Designing a minibinder against a type-2 glutamine amidotransferase domain

This site on a glutamine amidotransferase type-2 domain-containing protein presents strand edges and nonpolar side chains, bordered by polar loops. A binder must replace the water around those backbone groups with its own hydrogen bonds while fitting its side chains to the uneven surface beside them. All structures and binding effects described here are computed, and none has been measured.

Target sequence: MFAHNGCVDRDALLLRLEERYIREISGETDSEVYFYWILQCIEERGVHGIEEAVREAARGSGGLNFLLSDGRELYAFRYGRSLYMLRRDPGCGELQHTSGETGAMLKSKLLKGEKAVLICSEKLTSDESWEEVRDGNLLVVDGNLNVKKGKIL

Starting 68-residue binder: MIKVREKVKKIDKEKNTVTLIAYAEETGEILVELTVKLENGKPYPVTLMIMIGRKYPIELVSEKLLNQ

Predicted complex (target, then binder):
Amino acid sequence: MFAHNGCVDRDALLLRLEERYIREISGETDSEVYFYWILQCIEERGVHGIEEAVREAARGSGGLNFLLSDGRELYAFRYGRSLYMLRRDPGCGELQHTSGETGAMLKSKLLKGEKAVLICSEKLTSDESWEEVRDGNLLVVDGNLNVKKGKIL
Amino acid sequence: MIKVREKVKKIDKEKNTVTLIAYAEETGEILVELTVKLENGKPYPVTLMIMIGRKYPIELVSEKLLNQ
Repeated sequence: MFAHNGCVDRDALLLRLEERYIREISGETDSEVYFYWILQCIEERGVHGIEEAVREAARGSGGLNFLLSDGRELYAFRYGRSLYMLRRDPGCGELQHTSGETGAMLKSKLLKGEKAVLICSEKLTSDESWEEVRDGNLLVVDGNLNVKKGKIL
Repeated sequence: MIKVREKVKKIDKEKNTVTLIAYAEETGEILVELTVKLENGKPYPVTLMIMIGRKYPIELVSEKLLNQ
């Protein structure tokens, strides 16, 4: 799973990709090239490759924010656009809220009584304590919902 | 681990909104529902990812599903 919010220099990153990733590109978006660039860096250096990936992408970009998950862990990076995190404890009620800023509405019965971490481009609820992810910071959420934070850019 | 899918559930032309869902593929159970406004026929951009214990991540990206 991968989501990007921002802009990267598609052609510059494309020059950094190995042929096997170039063959997987089906569209024209900069976000698709950014995704494969991140994957290539992770394959070469593991989690430390994310620092290289964002540093190279930063040379010509306006925003580098991404969310990435392999189904076990979640990686969230903020640079140049807003990004927020919310931790919910099992004591929290059913999730049904409307954003005061945009009118976006989020509903989930699944989250009632569940420990969860939400990462979102905006604050989707007004009565909960969303934490802002600072510029240049990577969050790593593991399968136990432990959050590690580090400035990487 | 269950397999989660995303789709557009509803486009409401009167309210000018779109509703996205993440659902369990095997049962069809709706796990998360996100409704956003349409601006000039395009969804307001929201990127959301949720981790729930050792179960599964859920992703909802408004622009991703409508631009397919």

A letter joined to a number, such as K107, always denotes a target residue; binder residues are given by position. At the start, binder strand 3 pairs with M105 and K107, strand 4 pairs with V117, I119 and S121, and strand 5 lies across M1. Each design is made from, and compared with, the best design so far.

Design 1. L to I at position 48 and E to R at position 59 leave the ranking about level. In strand 4, isoleucine keeps C120 and trades L118 and L124 for L106. In strand 5, arginine stays against M1 and hydrogen-bonds to the F2 backbone, while position 64 loses its bond there. Gains and losses may cancel, and neither change is kept.

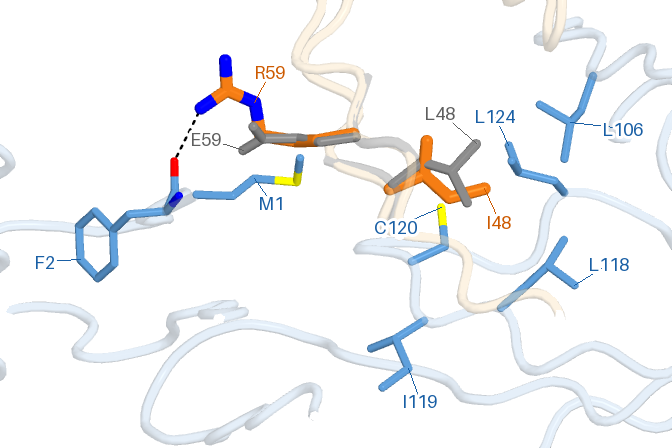
L to I at position 48 and E to R at position 59 near M1, F2, L106 and C120, with old side chains gray, new ones orange and target residues blue. The close-ups each come from a single predicted structure, whose polar contacts are dashed; some don't hold up in repeat predictions, and the text doesn't count them.

Design 2. With E to K at position 6 and P to S at position 57, computed binding hardly moves. Position 6, in strand 1, goes from grazing M1 to having no steady partner. Serine in strand 5 exchanges proline's contacts with M1, S69 and G71 for a hydrogen bond to S69, apparently an even trade. The starting design stays.

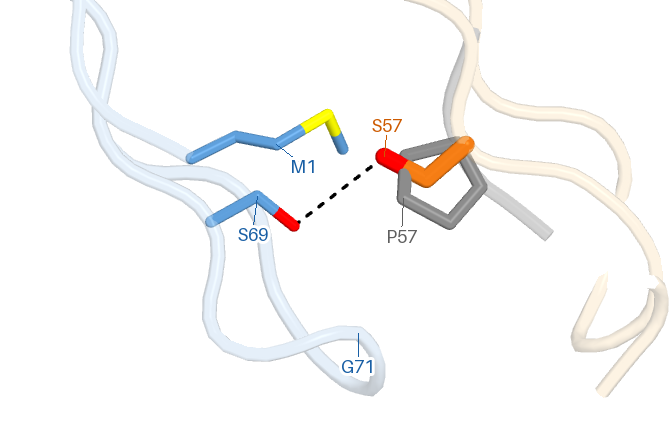
P to S at position 57, beside M1, S69 and G71.

Design 3. V to N at position 32 and T to M at position 47 rank worse and are dropped. Asparagine in strand 3 hydrogen-bonds to S108, but position 31 loses its backbone bond to that residue. Methionine in strand 4 retains L67 and the S121 bonds and extends to A3, H4, N5 and N65. The added contacts do not explain the decline, though both changes remove a β-branched residue, a type that favors strands.

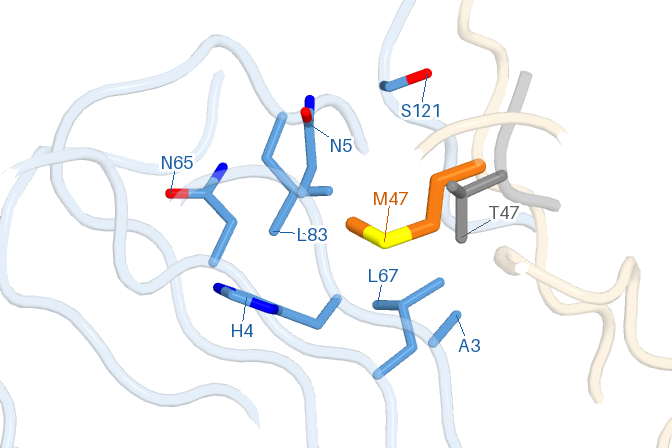
T to M at position 47, with A3, H4, N5, N65, L67 and S121.

Design 4. E to M at position 33 and M to W at position 51 make little difference to the ranking. Position 33 holds K107 through its backbone with either side chain. Tryptophan in strand 4 keeps methionine's contacts with E73, L74, V117 and V141, adds G71, R72 and L145, and hydrogen-bonds to the D142 backbone. The ring finds room, but neither change is adopted.

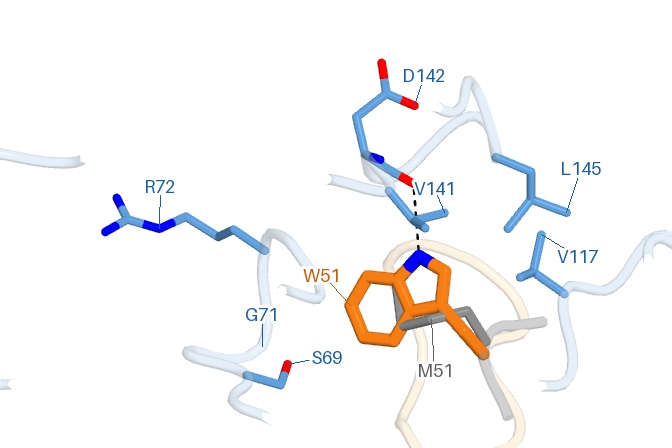
M to W at position 51, among G71, R72, V141, D142 and L145.

Design 5. After V to L at position 46 and T to N at position 47, computed binding is essentially unchanged. Leucine in the loop before strand 4 rests against C120 and E122, which valine only brushed. Asparagine swaps L67 for A3 and preserves both S121 bonds, so a small polar substitute seems acceptable here. The starting design remains the reference.

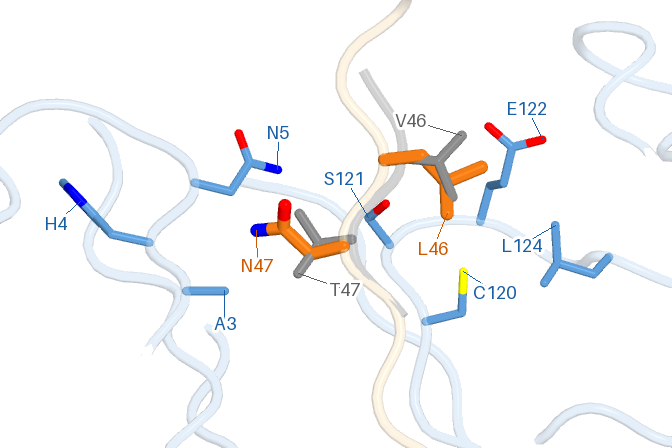
V to L at position 46 and T to N at position 47, near A3, C120, S121 and E122.

Design 6. Y to H at position 44 and G to Y at position 53 rank far better. Histidine reproduces tyrosine's contact with T102 and hydrogen bond to E122. In the loop after strand 4, glycine had scarcely reached the target; tyrosine now lies against K115, N144 and L145, and its backbone bonds to that of K115. Extending the strand pairing and covering this surface with a ring probably supplies the gain, although neither change is tested alone. This becomes the best design so far.

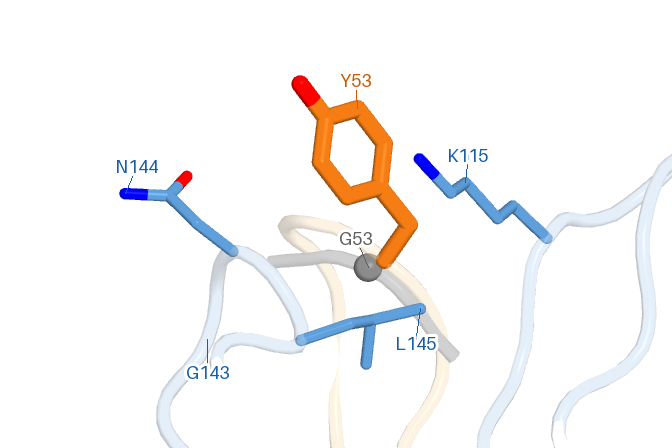
G to Y at position 53, with K115, G143, N144 and L145.

Design 7. Computed binding goes down with L to E at position 31 and L to A at position 48. Glutamate in strand 3 preserves the S108 backbone bond and L110 contact, but puts a charge beside a nonpolar side chain. Alanine touches only C120, where leucine also reached L106 and L124. Either could be costly, and both are discarded.

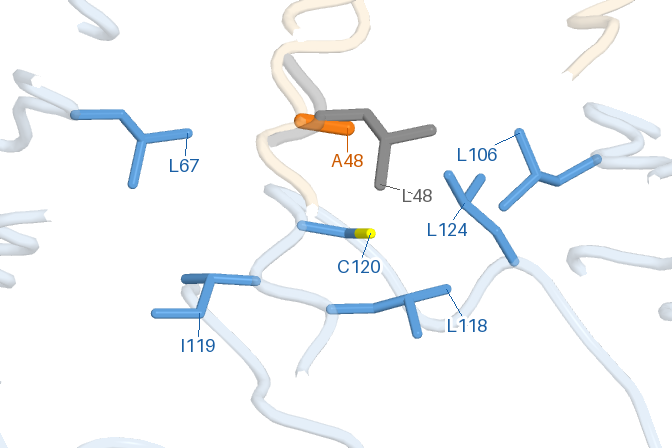
L to A at position 48, facing L106, C120 and L124.

Design 8. N to E at position 16 and E to G at position 33 rank about equally with the best design so far, which stays. Position 16, in strand 2, has no lasting target contact in either form. Even glycine maintains the backbone bond to K107, suggesting that the side chain at position 33 contributes little.

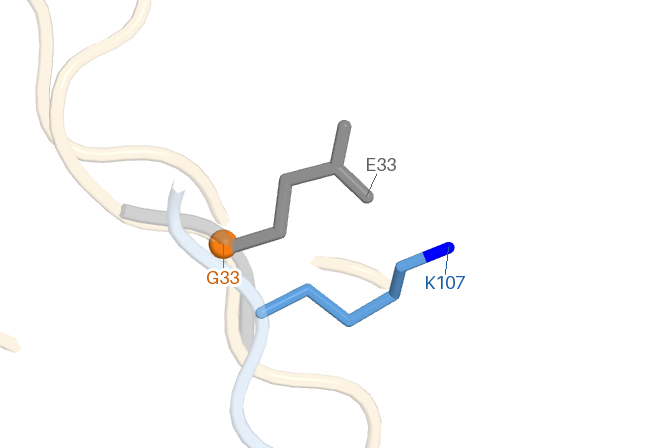
E to G at position 33, opposite K107.

Design 9. V to R at position 46 and L to V at position 48 rank far worse and are rejected. The complex cannot be modelled reliably, so the new contacts are unknown. A long charged residue replaces one that sat lightly by C120, S121 and E122, and the shorter valine may fail to span L106, C120 and L124, but these explanations are conjecture.

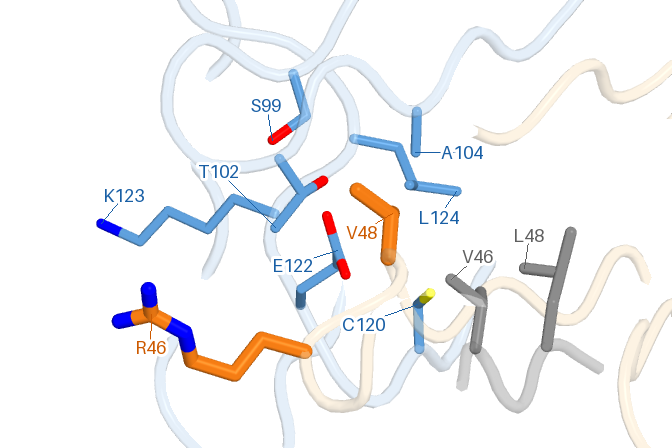
V to R at position 46 and L to V at position 48, laid onto the earlier design's pose near C120, E122 and L124.

Design 10. With M to P at position 49 and P to T at position 57, computed binding falls sharply. Methionine in the middle of strand 4 touched M1, L67, L68 and L74; proline keeps only L67, and the backbone bond to I119 disappears. Threonine retains M1 but loses S69 and G71. Proline has no backbone NH to donate and distorts strands, making position 49 the likelier cause. Neither change survives.

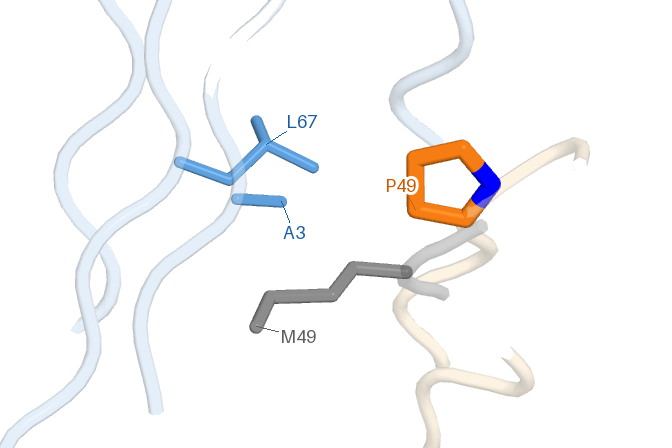
M to P at position 49 near A3 and L67, with the old binder laid onto the new pose.

Design 11. L to A at position 48 and M to L at position 51 rank much worse and are set aside. No dependable binding arrangement emerges. Alanine is too short to replace leucine across L106, C120 and L124, and a branched leucine may fit poorly where flexible methionine met E73, L74, V141 and L145. The share due to each is unknown.

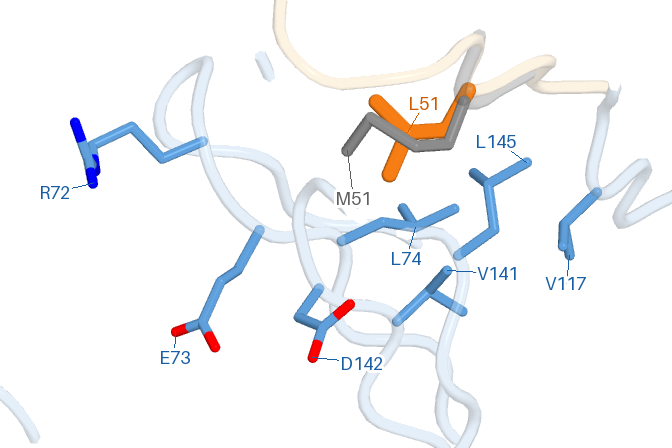
M to L at position 51, with E73, L74, V141 and L145.

Design 12. T to F at position 47 and M to W at position 51 bring computed binding down. Phenylalanine keeps the S121 bonds but leaves A3 for H4, N5 and S121. Tryptophan again spreads toward G71 and R72 and bonds to the D142 backbone, this time losing V141. Since tryptophan was tolerated in design 4, bulk at position 47 is the stronger suspect, though the surrounding binder now differs. Both changes are dropped.

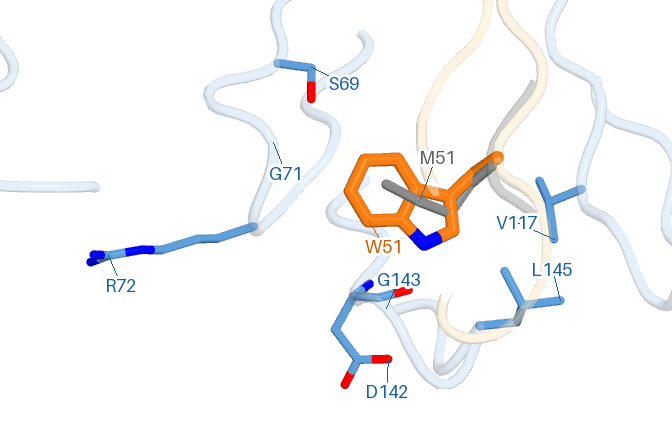
M to W at position 51, beside G71, R72, D142, G143 and L145.

Design 13. P to L at position 57 and E to T at position 63 rank better, giving a new best design so far. Leucine keeps M1 and G71 and loses S69, while loop position 63 has no steady partner before or after. Elsewhere, position 34 gains L124, position 37 gains T102, and a few strand 4 contacts change or lapse. Leucine may suit strand 5 better than proline, but the contacts do not establish why the pair helps.

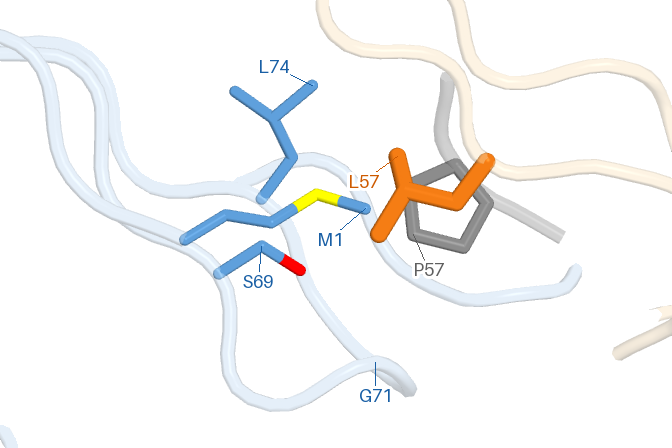
P to L at position 57, near M1, S69, G71 and L74.

Design 14. E to A at position 59 and V to N at position 61 hold computed binding roughly steady and are not retained. Both lie in strand 5: alanine still touches M1, and asparagine, like valine, only skims A3. With glutamate, arginine and alanine all tolerated, position 59 appears to need no particular charge.

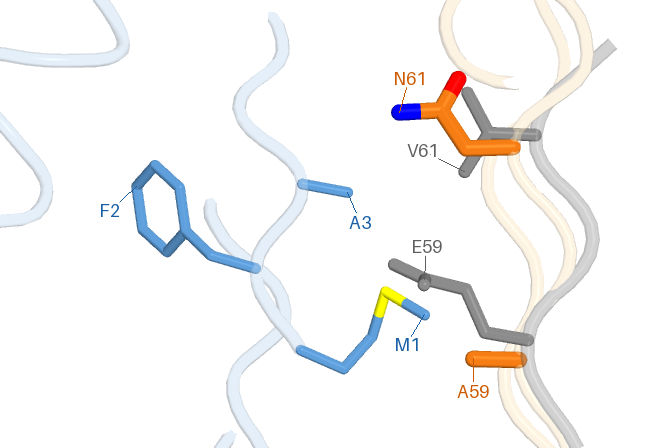
E to A at position 59 and V to N at position 61, along M1, F2 and A3.

Design 15. L to Y at position 48 and M to H at position 51 rank far worse and go no further. Tyrosine adds L106 and L118 to leucine's C120 and L124, but brings a hydroxyl into a nonpolar patch. Histidine keeps the V117 backbone bond and loses E73 and L145, while position 53 loses its side-chain contact with K115. Crowding at 48 and poor coverage at 51 are both plausible.

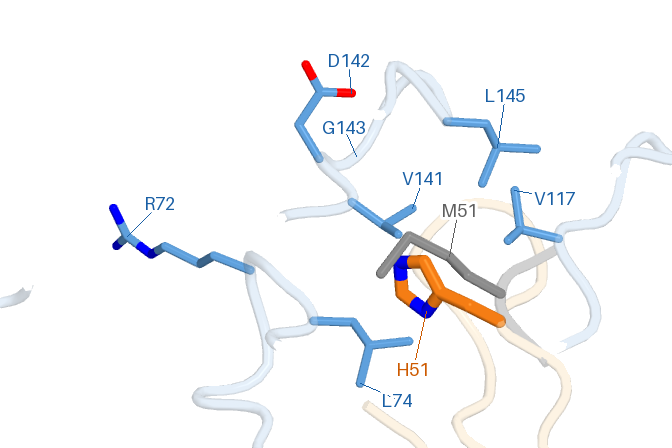
M to H at position 51, with L74, V117, V141 and L145.

Design 16. Computed binding drops steeply after K to L at position 37 and K to I at position 55. Leucine in strand 3 largely loses lysine's contact with T102. Isoleucine in strand 5 hardly reaches E114 and cannot replace lysine's salt bridge to it. These polar edges seem to prefer long, charged side chains, and both lysines stay.

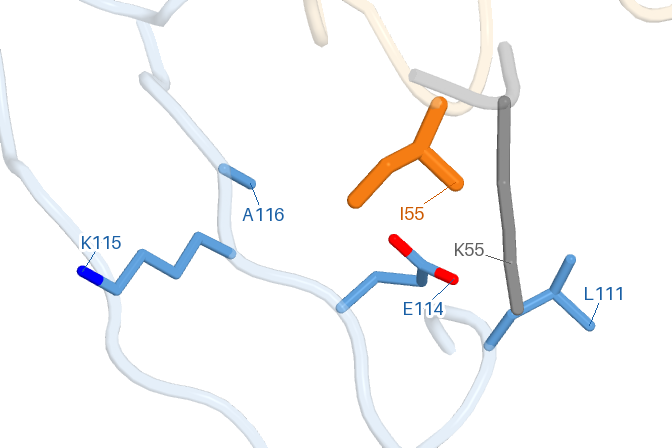
K to I at position 55, near L111, E114, K115 and A116.

Design 17. M to L at position 49 and K to R at position 55 rank far worse. Leucine retains M1, L67, L74 and the I119 backbone bond. Arginine keeps the E114 salt bridge, though it lies less closely against that residue, and position 34 loses L124. These small differences do not account for so large a decline. Both changes are rejected.

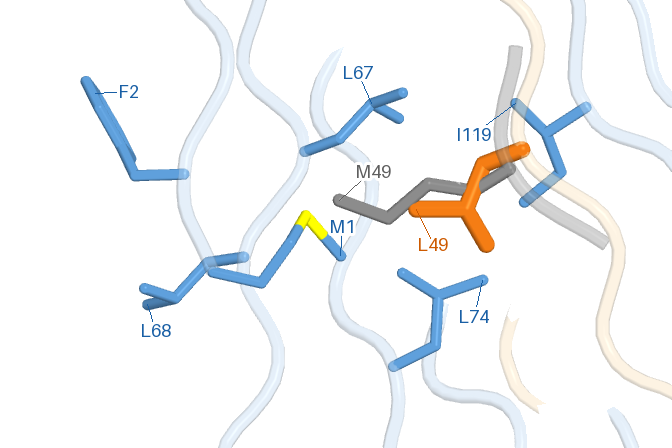
M to L at position 49, among M1, L67, L74 and I119.

Design 18. R to T at position 54 and E to N at position 59 send computed binding far down and are discarded. Threonine in the loop gives up arginine's hydrogen bond to N144, instead bonding to the K115 backbone and touching A116. Asparagine stays against M1. The binder settles differently, losing its T102 contact from position 37 and its E122 bond from position 44. Given the earlier tolerance at 59, losing the arginine is the likelier cause.

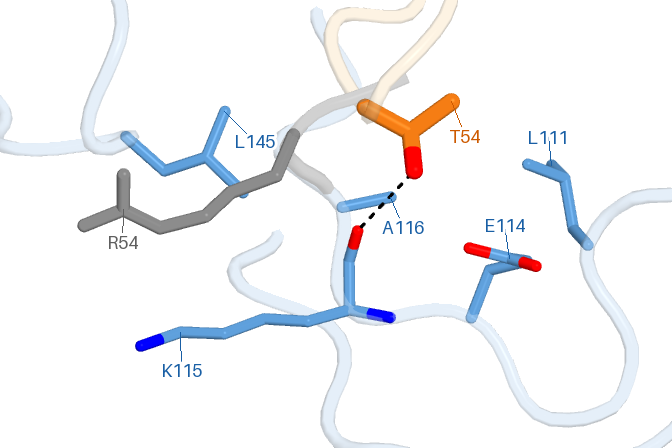
R to T at position 54 near K115 and A116, with the old binder laid onto the new pose.

Design 19. M to D at position 1 and I to Y at position 50 rank much worse, and neither is kept. The binder's first residue loses a faint contact with G71. In strand 4, isoleucine fitted against L111 and L118, whereas tyrosine meets L106 and C120 as the binder moves on the target, again breaking the bond from position 44 to E122. The ring may be too large for the original space.

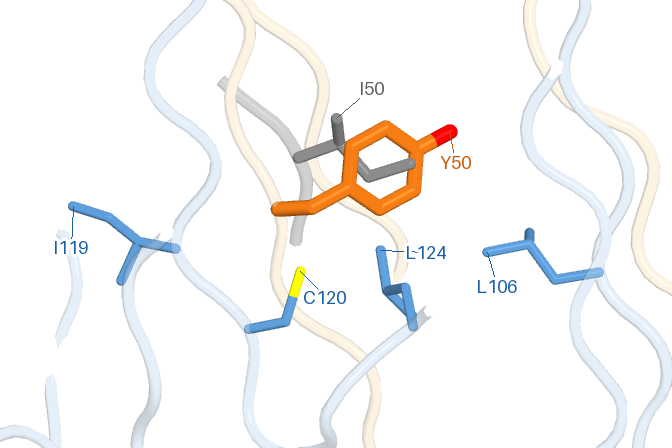
I to Y at position 50 near L106 and C120, with the old binder laid onto the new pose.

Design 13 is the overall best. It ranks far better than the start and has a confidently predicted interface. It carries Y to H at position 44, G to Y at position 53, P to L at position 57 and E to T at position 63.

Final sequence: MIKVREKVKKIDKEKNTVTLIAYAEETGEILVELTVKLENGKPHPVTLMIMIYRKYLIELVSTKLLNQ

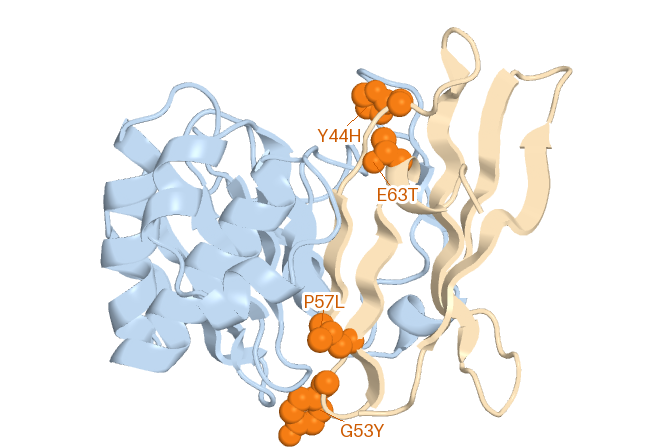
The final complex, with the target pale blue, the binder pale orange and side chains that differ from the start as orange spheres.

The predictions favor a binder that pairs with both target strands: positions 33 and 35 with K107 and M105, and positions 47, 49, 51 and 53 with S121, I119, V117 and K115. Around that backbone they favor a small polar residue at 47, medium aliphatic residues at 48 and 50, and methionine at 49 and 51, with tryptophan tolerated at 51 in one setting. The nonpolar residues at 31 and 52 cover L110, although 52 is never varied.

At the edges, the preferred design has tyrosine at 53 against K115, N144 and L145, histidine at 44 bonding to E122, and leucine at 57 by M1. It keeps lysine at 37 by T102, arginine at 54 for N144 and lysine at 55 for E114. Positions 33 and 59 appear permissive. The predictions discourage proline within strand 4, bulk at 47 or 50, much smaller or larger residues at 48, and removing the basic side chains at the rim. Because every design carries paired changes, these preferences for single positions remain inferences.